# Fitting a nanobody to a Jannaschia aquimarina toxin

The surface this nanobody covers is a helical stretch of a Jannaschia aquimarina toxin, where charged and greasy side chains sit side by side, along with a neighboring strand and loops. Every structure here is a computer model, and every gain, loss or tie in binding is calculated rather than measured.

The target, possibly one domain of the toxin: MGERWTLTQRAEGDLADIWRFGVRKWSIEQADRYQDAILDVLDMLGRHPGIAPRRDHLLPGLRAFPHASHVIFYRATDPDRGGIEILRIGHGRQDWSALIR

The starting nanobody: QVQLVESGGGLVQAGGSLRLSCTASGRTDDIRYAAWFRQAPGKEREFLATVLNSGGSTYYMDSVKGRFTISRDKGKNTVYLQMDSLKPEDTAVYYCTAGLKPRSRSDYWGQGTQVTVSS

This is the structural model for those sequences.
């Protein structure tokens, strides 16, 4: 059983930062629940890459899926198998063009 | 290990409403999200809406936002698609799907239910 999604180094850092912020702001339990929810979204997007709208003006092939206060930025890596690469996980109020660069 | 059965399809006049149901059985505790898709003749299967298990967050395609509502009754292991203001272009076979943990490559899909909207 293989993952249908991968994280860039920047996205791995984003996910870790989100978890650490959640621990500091709320609790370990709440941070873990939020991370599990993000991972479930990644699984869904990997299985169905076309769910999120395209944001080609930011980066060709880029898609952005909003989840709670964050946005997951990804692109398809294998259109025949449905794999995706997660480029960034940013806050919804961030400047998206600066985040993607 | 999960079986999905759709129901509630049928013939309805334009402007009418239908409620589709998707009932899950088997090892349903591992379901992490459910979604509705549809496929009209000669077209590719189209995503419509999804609901996440954690927190109950929902997401919709723009073409159905405001007309369709996805919801879940966890006690009955059932996901609903309430379809209002139906149009002839909504005519399609509607499918539900579910994603499970541990993460597997297999999606679970129902058999589909026909929705026909007459003008």
């Amino acid at each position: 059983m293989g993952e249908r999604w991968t994280l860039t180094q920047r996205a791995e850092g984003d996910l870790a930062d989100i978890w650490r912020f959640g621990v500091r702001k709320w609790s370990i339990e709440q941070a873990d629940r939020y991370q599990d929810a993000i991972l479930d979204v990644l699984d869904m997007l990997g299985r169905h890459p076309g769910i999120a709208p395209r944001r080609d003006h930011l980066l060709p092939g880029l898609r952005a899926f909003p989840h709670a206060s964050h946005v997951i930025f990804y692109r398809a890596t294998d259109p025949d198998r449905g794999g995706i690469e997660i480029l960034r996980i940013g806050h919804g109020r961030q400047d998206w063009s600066a985040l993607i660069r | 290990q999960v079986q999905l059965v759709e129901s509630g399809g049928g013939l309805v006049q334009a402007g009418g409403s239908l409620r589709l149901s998707c009932t899950a059985s088997g090892r349903t505790d591992d379901i992490r999200y459910a979604a509705w898709f549809r496929q009209a003749p000669g077209k590719e299967r189209e995503f419509l809406a999804t609901v996440l298990n954690s927190g109950g967050s929902t997401y919709y395609m723009d073409s159905v936002k405001g007309r369709f509502t996805i919801s879940r009754d966890k006690g009955k292991n059932t996901v609903y698609l309430q379809m209002d203001s139906l149009k002839p272009e909504d005519t399609a076979v509607y499918y539900c799907t579910a994603g499970l943990k541990p993460r597997s490559r297999s999606d679970y899909w129902g058999q589909g239910t026909q929705v026909t909207v007459s003008s």

Numbering runs sequentially along each chain, without an antibody scheme. Mutations are always in the binder, and each mutant is built on and compared with the current lead, initially the starting design.

## CDR3 and the target's R47

Binder D107 forms a salt bridge with target R47. Would D107R be a step backward?

Result: Yes, predicted binding worsens sharply, and the model cannot place the binder reliably. An attractive pair becomes two positive charges, which probably repel.

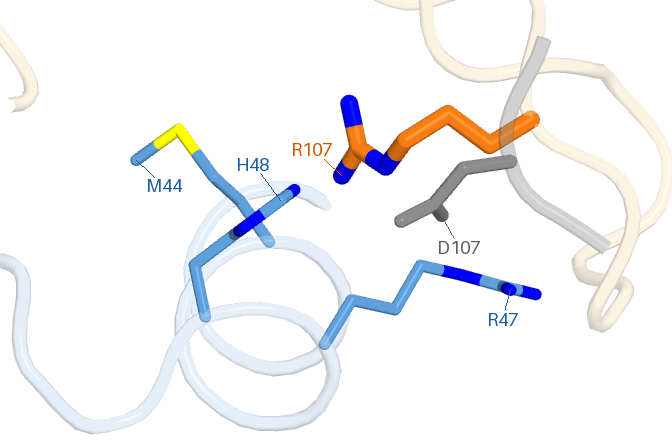
D107R near target M44, R47 and H48, with the old side chain gray, the new one orange and target residues blue. Dashes in these pictures mark polar contacts in a single prediction; some don't hold up in repeat predictions, and the text doesn't count them.

Binder S104 also holds target R47, through a backbone hydrogen bond. What is the expected outcome of S104A with D107E?

Result: Probably diminished binding, with an uncertain pose. Glutamate keeps the charge but reaches farther, so geometry may matter, though S104A could also be responsible.

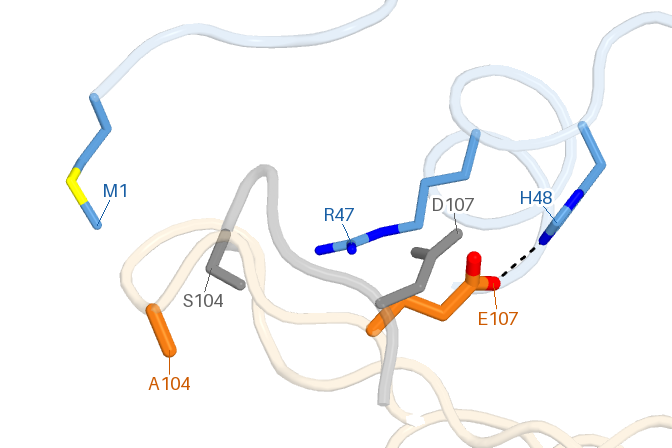
D107E and S104A near target M1, R47 and H48.

Binder R105 grazes target M1, G2 and R4. Does the R105W mutant hold on more tightly?

Result: Seemingly not; its predicted grip stays similar. Tryptophan lies against target G2, E3 and R4 and hydrogen-bonds to G2's backbone, while binder R32 gains a salt bridge to target D43 but nears the like-charged R47. The added contacts bring no clear benefit, and the lead stands.

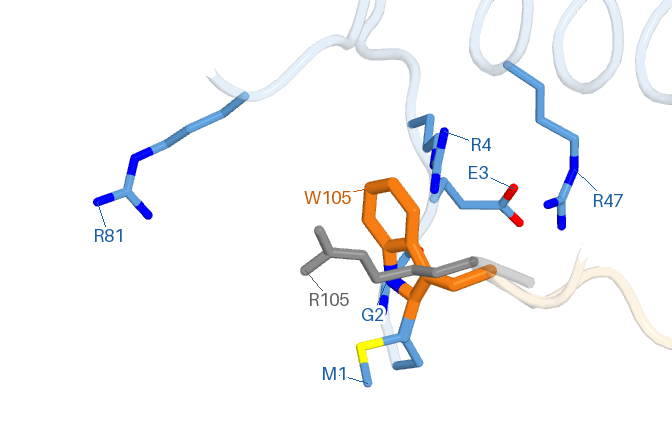
R105W near target M1, G2, E3, R4 and R47.

## The binder's tyrosines and leucines

Y59, in CDR2, rests on target F65 and P66, while binder L100 brushes target R47. What does Y59L with L100D do to binding?

Result: It greatly weakens predicted binding, leaving no dependable pose. Leucine may cover the target's rings less well than tyrosine, but the new aspartate's effect cannot be separated.

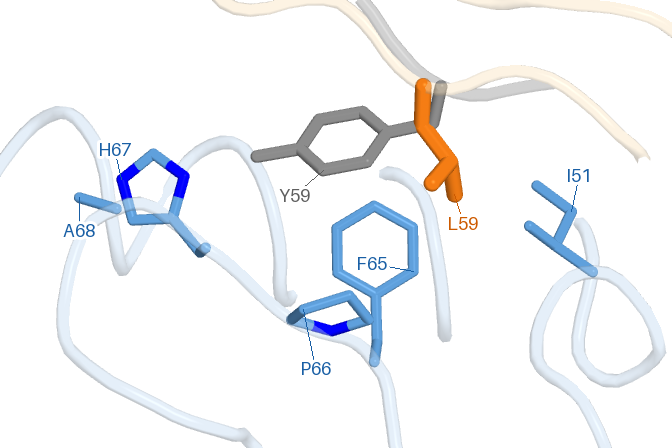
Y59L near target I51, F65, P66 and H67.

Y33, in CDR1, leans on target M44. Does Y33F cost us anything when paired with Y59I, at the contact with target F65 and P66?

Result: Yes, much predicted binding is lost, and the pose is unresolved. One site loses a hydroxyl and the other its whole ring; either could matter.

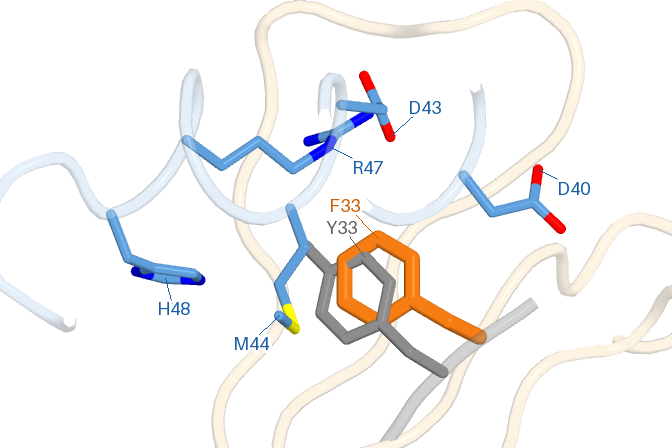
Y33F near target D40, D43, M44 and R47.

Binder L52 touches target V41 and M44, and binder G99 skims target R47. Would L52G with G99T be a step backward?

Result: Yes, a long one in the prediction, with no trustworthy pose. Glycine presumably leaves a greasy patch uncovered, while threonine may crowd CDR3.

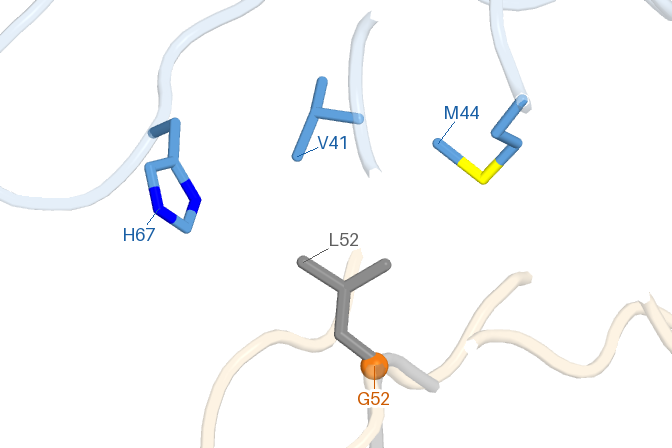
L52G, laid onto the earlier design's pose, near target V41, M44 and H67.

Back at the tyrosine against target M44, what is the expected outcome of Y33N alone?

Result: Probably much diminished binding, with the binder's placement in doubt. This isolates position 33 and suggests that a small polar amide cannot replace tyrosine against methionine.

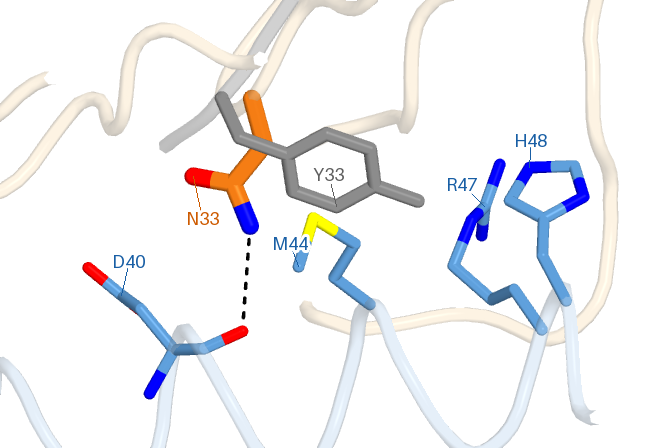
Y33N near target D40, M44, R47 and H48.

## Around the helix's charged side chains

Binder R103 lies against target L39 and D43. Does the R103W mutant hold on more tightly?

Result: Seemingly not; the modelled grip is about the same. Tryptophan finds no lasting contact, while binder Y33 now meets target R47. The arginine looks dispensable, but the lead stays unchanged.

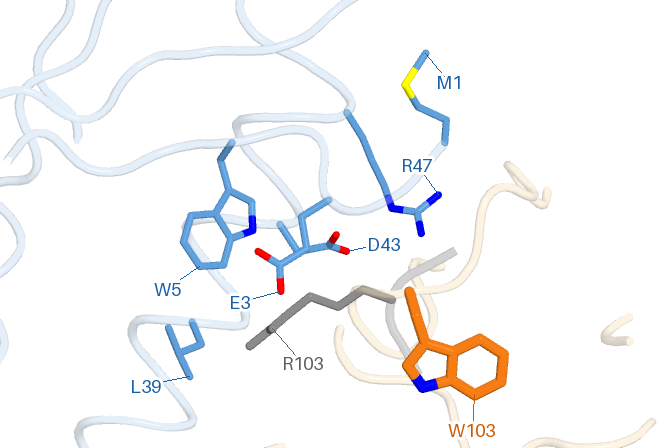
R103W near target L39, D43 and R47.

Binder R32 sits against target D40, and binder D107 pairs with target R47. What does R32D with D107N do to binding?

Result: It severely weakens predicted binding, and no convincing pose emerges. Two explanations fit: acid now faces acid, and the partner of target R47 has lost its charge.

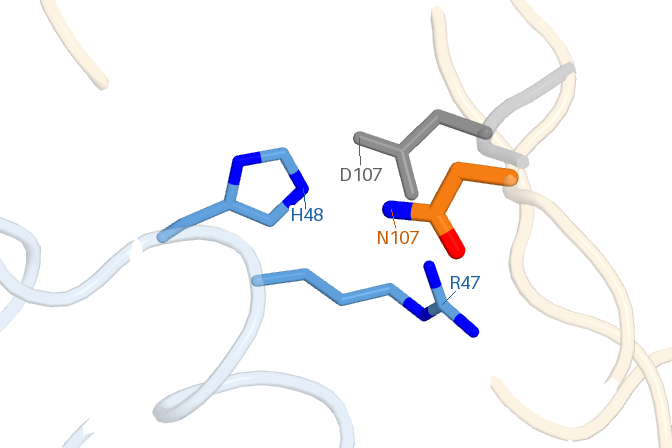
D107N near target R47 and H48.

Does Y33E with Y59I, replacing the rings against target M44, F65 and P66, cost us anything?

Result: Yes, the computed loss is large and the pose unreliable. Glutamate seems ill suited beside methionine and the target's aspartates, although Y59I again clouds the attribution.

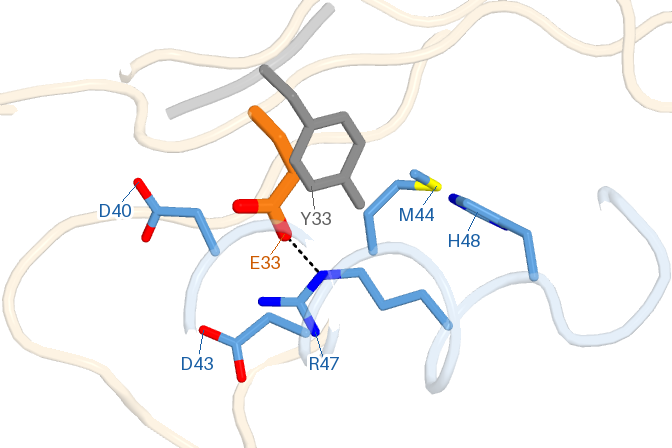
Y33E near target D40, D43, M44 and R47.

Binder T97 lightly touches target H48, as binder R105 does the target's N-terminus. Would T97P with R105A be a step backward?

Result: Yes, predicted binding worsens and the pose becomes uncertain. Such faint contacts explain little. Since position 105 tolerated tryptophan, proline distorting the base of CDR3 is a plausible but untested cause.

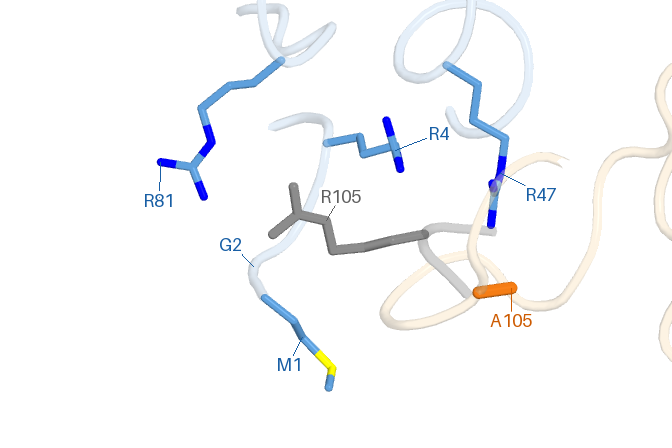
R105A near target M1, G2, R4 and R47.

Binder L100 just reaches target R47, where S104 makes its backbone hydrogen bond. What is the expected outcome of L100D with S104L?

Result: Probably far weaker binding, without a credible pose. Both mutants containing L100D fare badly, so an acid near target R47 is no guarantee of a gain, though neither isolates it.

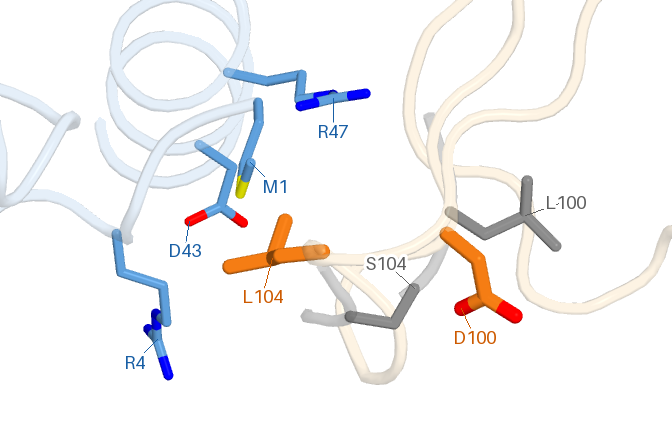
S104L and L100D near target R4, D43 and R47.

## CDR2 and its neighbors along the helix

Binder L52 covers target V41 and M44. Does the L52F mutant hold on more tightly?

Result: Seemingly yes, by a wide predicted margin. Phenylalanine keeps both contacts and extends to target D40 and F65, apparently filling the space between helix and strand better than leucine. This becomes the current lead.

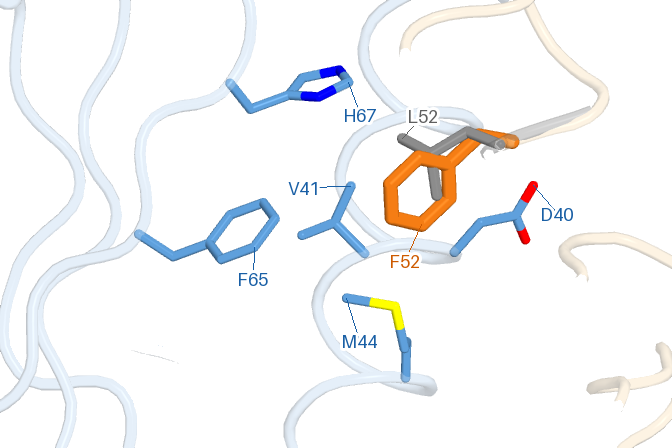
L52F near target D40, V41, M44, F65 and H67.

Binder G55 has no consistent contact, and binder S57 only grazes target H67. What does G55L with S57T do to binding?

Result: It strengthens predicted binding. Leucine settles against target Y34 and A37, threonine hydrogen-bonds to target H67, and binder F52 now reaches H67 too. Added nonpolar coverage and the polar bond may both help, and the pair joins the lead.

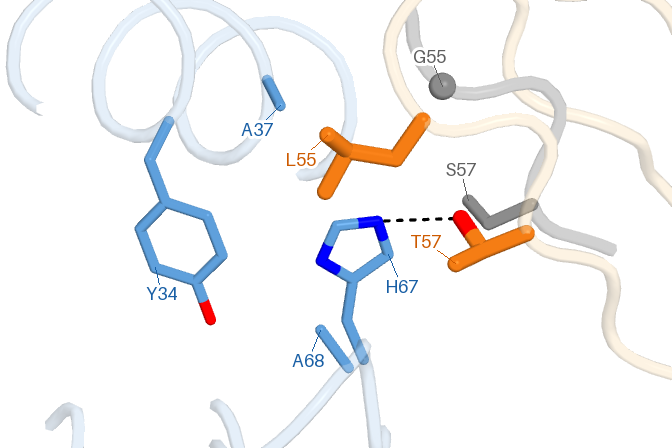
G55L and S57T near target Y34, A37, H67 and A68.

Binder F52 now spans target D40, V41, M44, F65 and H67, while binder R105 brushes target M1 and R47. Does F52L with R105L cost us anything?

Result: Yes, predicted binding drops steeply. L52 retains only target V41, and L105 meets target G2 and R4. Binder T57 loses its hydrogen bond and binder K101 its salt bridge to target D36, though other bridges form. Given the L52F result, losing the ring is the likelier cause.

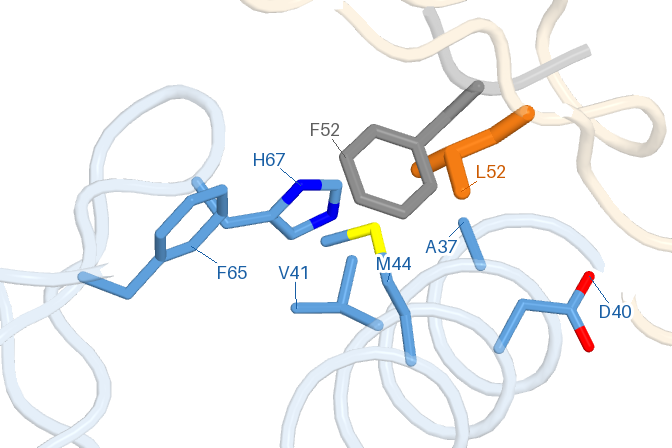
F52L near target V41, M44, F65 and H67.

In the lead, binder R32 still touches target D40, and binder D107 bridges to target R47. Would R32L with D107G be a step backward?

Result: Yes, a large one in the model. Leucine keeps the D40 contact, but glycine hardly reaches R47. Binder R103 gains a salt bridge to target D40, while K101 loses its own. Every replacement of D107 accompanies a loss, which points toward the missing aspartate.

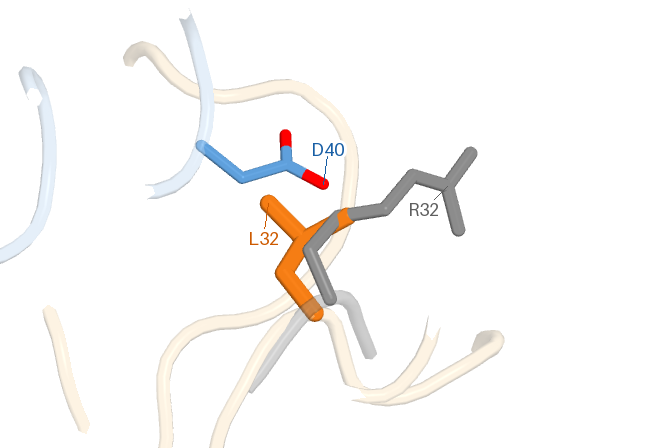
R32L near target D40.

Binder S54 touches target A37, and binder R103 now forms salt bridges with target E3 and D43. What is the expected outcome of S54I with R103V?

Result: Probably improved binding, and both mutations are kept. Isoleucine lies along target R33, D36 and A37, with a backbone hydrogen bond to R33. Valine only skims target R47, and K101's bridge disappears. Binder R32, despite nearing R47, gains a salt bridge to target D43, and binder Y33 hydrogen-bonds to D43. Better helix coverage and this rearrangement could each contribute.

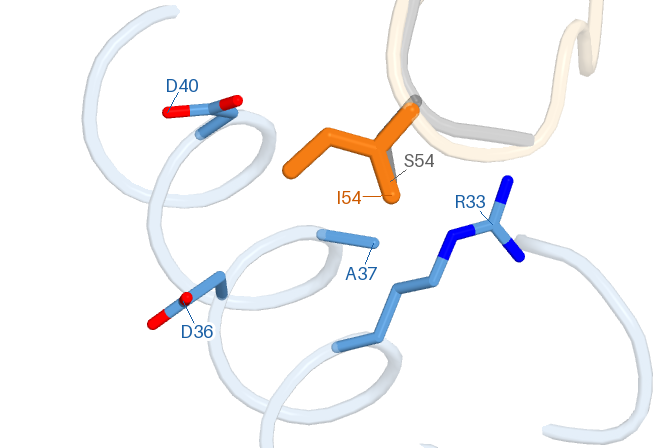
S54I near target R33, D36, A37 and D40.

## The whole interface

The best design overall carries L52F, S54I, G55L, S57T and R103V. It has a confidently modelled interface and is predicted to bind far better than the start.

Its sequence: QVQLVESGGGLVQAGGSLRLSCTASGRTDDIRYAAWFRQAPGKEREFLATVFNILGTTYYMDSVKGRFTISRDKGKNTVYLQMDSLKPEDTAVYYCTAGLKPVSRSDYWGQGTQVTVSS

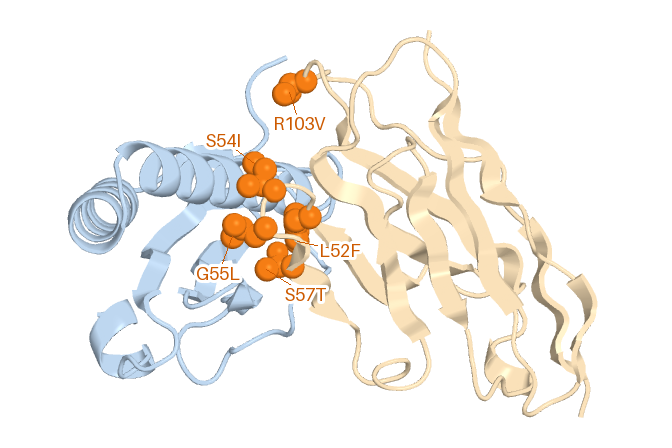
The final complex, with the target pale blue, the binder pale orange and side chains that differ from the start as orange spheres.

## What this target wants

The predictions most clearly favor phenylalanine at binder position 52, over target V41, M44 and F65. They also favor nonpolar side chains at 54 and 55 along the helix, and threonine at 57 facing target H67, though these were only tested in pairs.

They favor keeping binder Y33 against target M44 and D107 opposite target R47. With less direct evidence, they support Y59 on target F65 and P66, R32 beside the target's aspartates, and S104 near target R47. Framework residues F37, F47 and W109 cover target H48 and I51 but were never varied. Binder positions 103 and 105 appear more forgiving.

The models argue against shrinking position 52, trading away either tyrosine, or putting a positive charge at 107. Extra contacts alone are no promise of tighter predicted binding: the favored designs cover the helix's nonpolar surface while keeping an aspartate paired with target R47.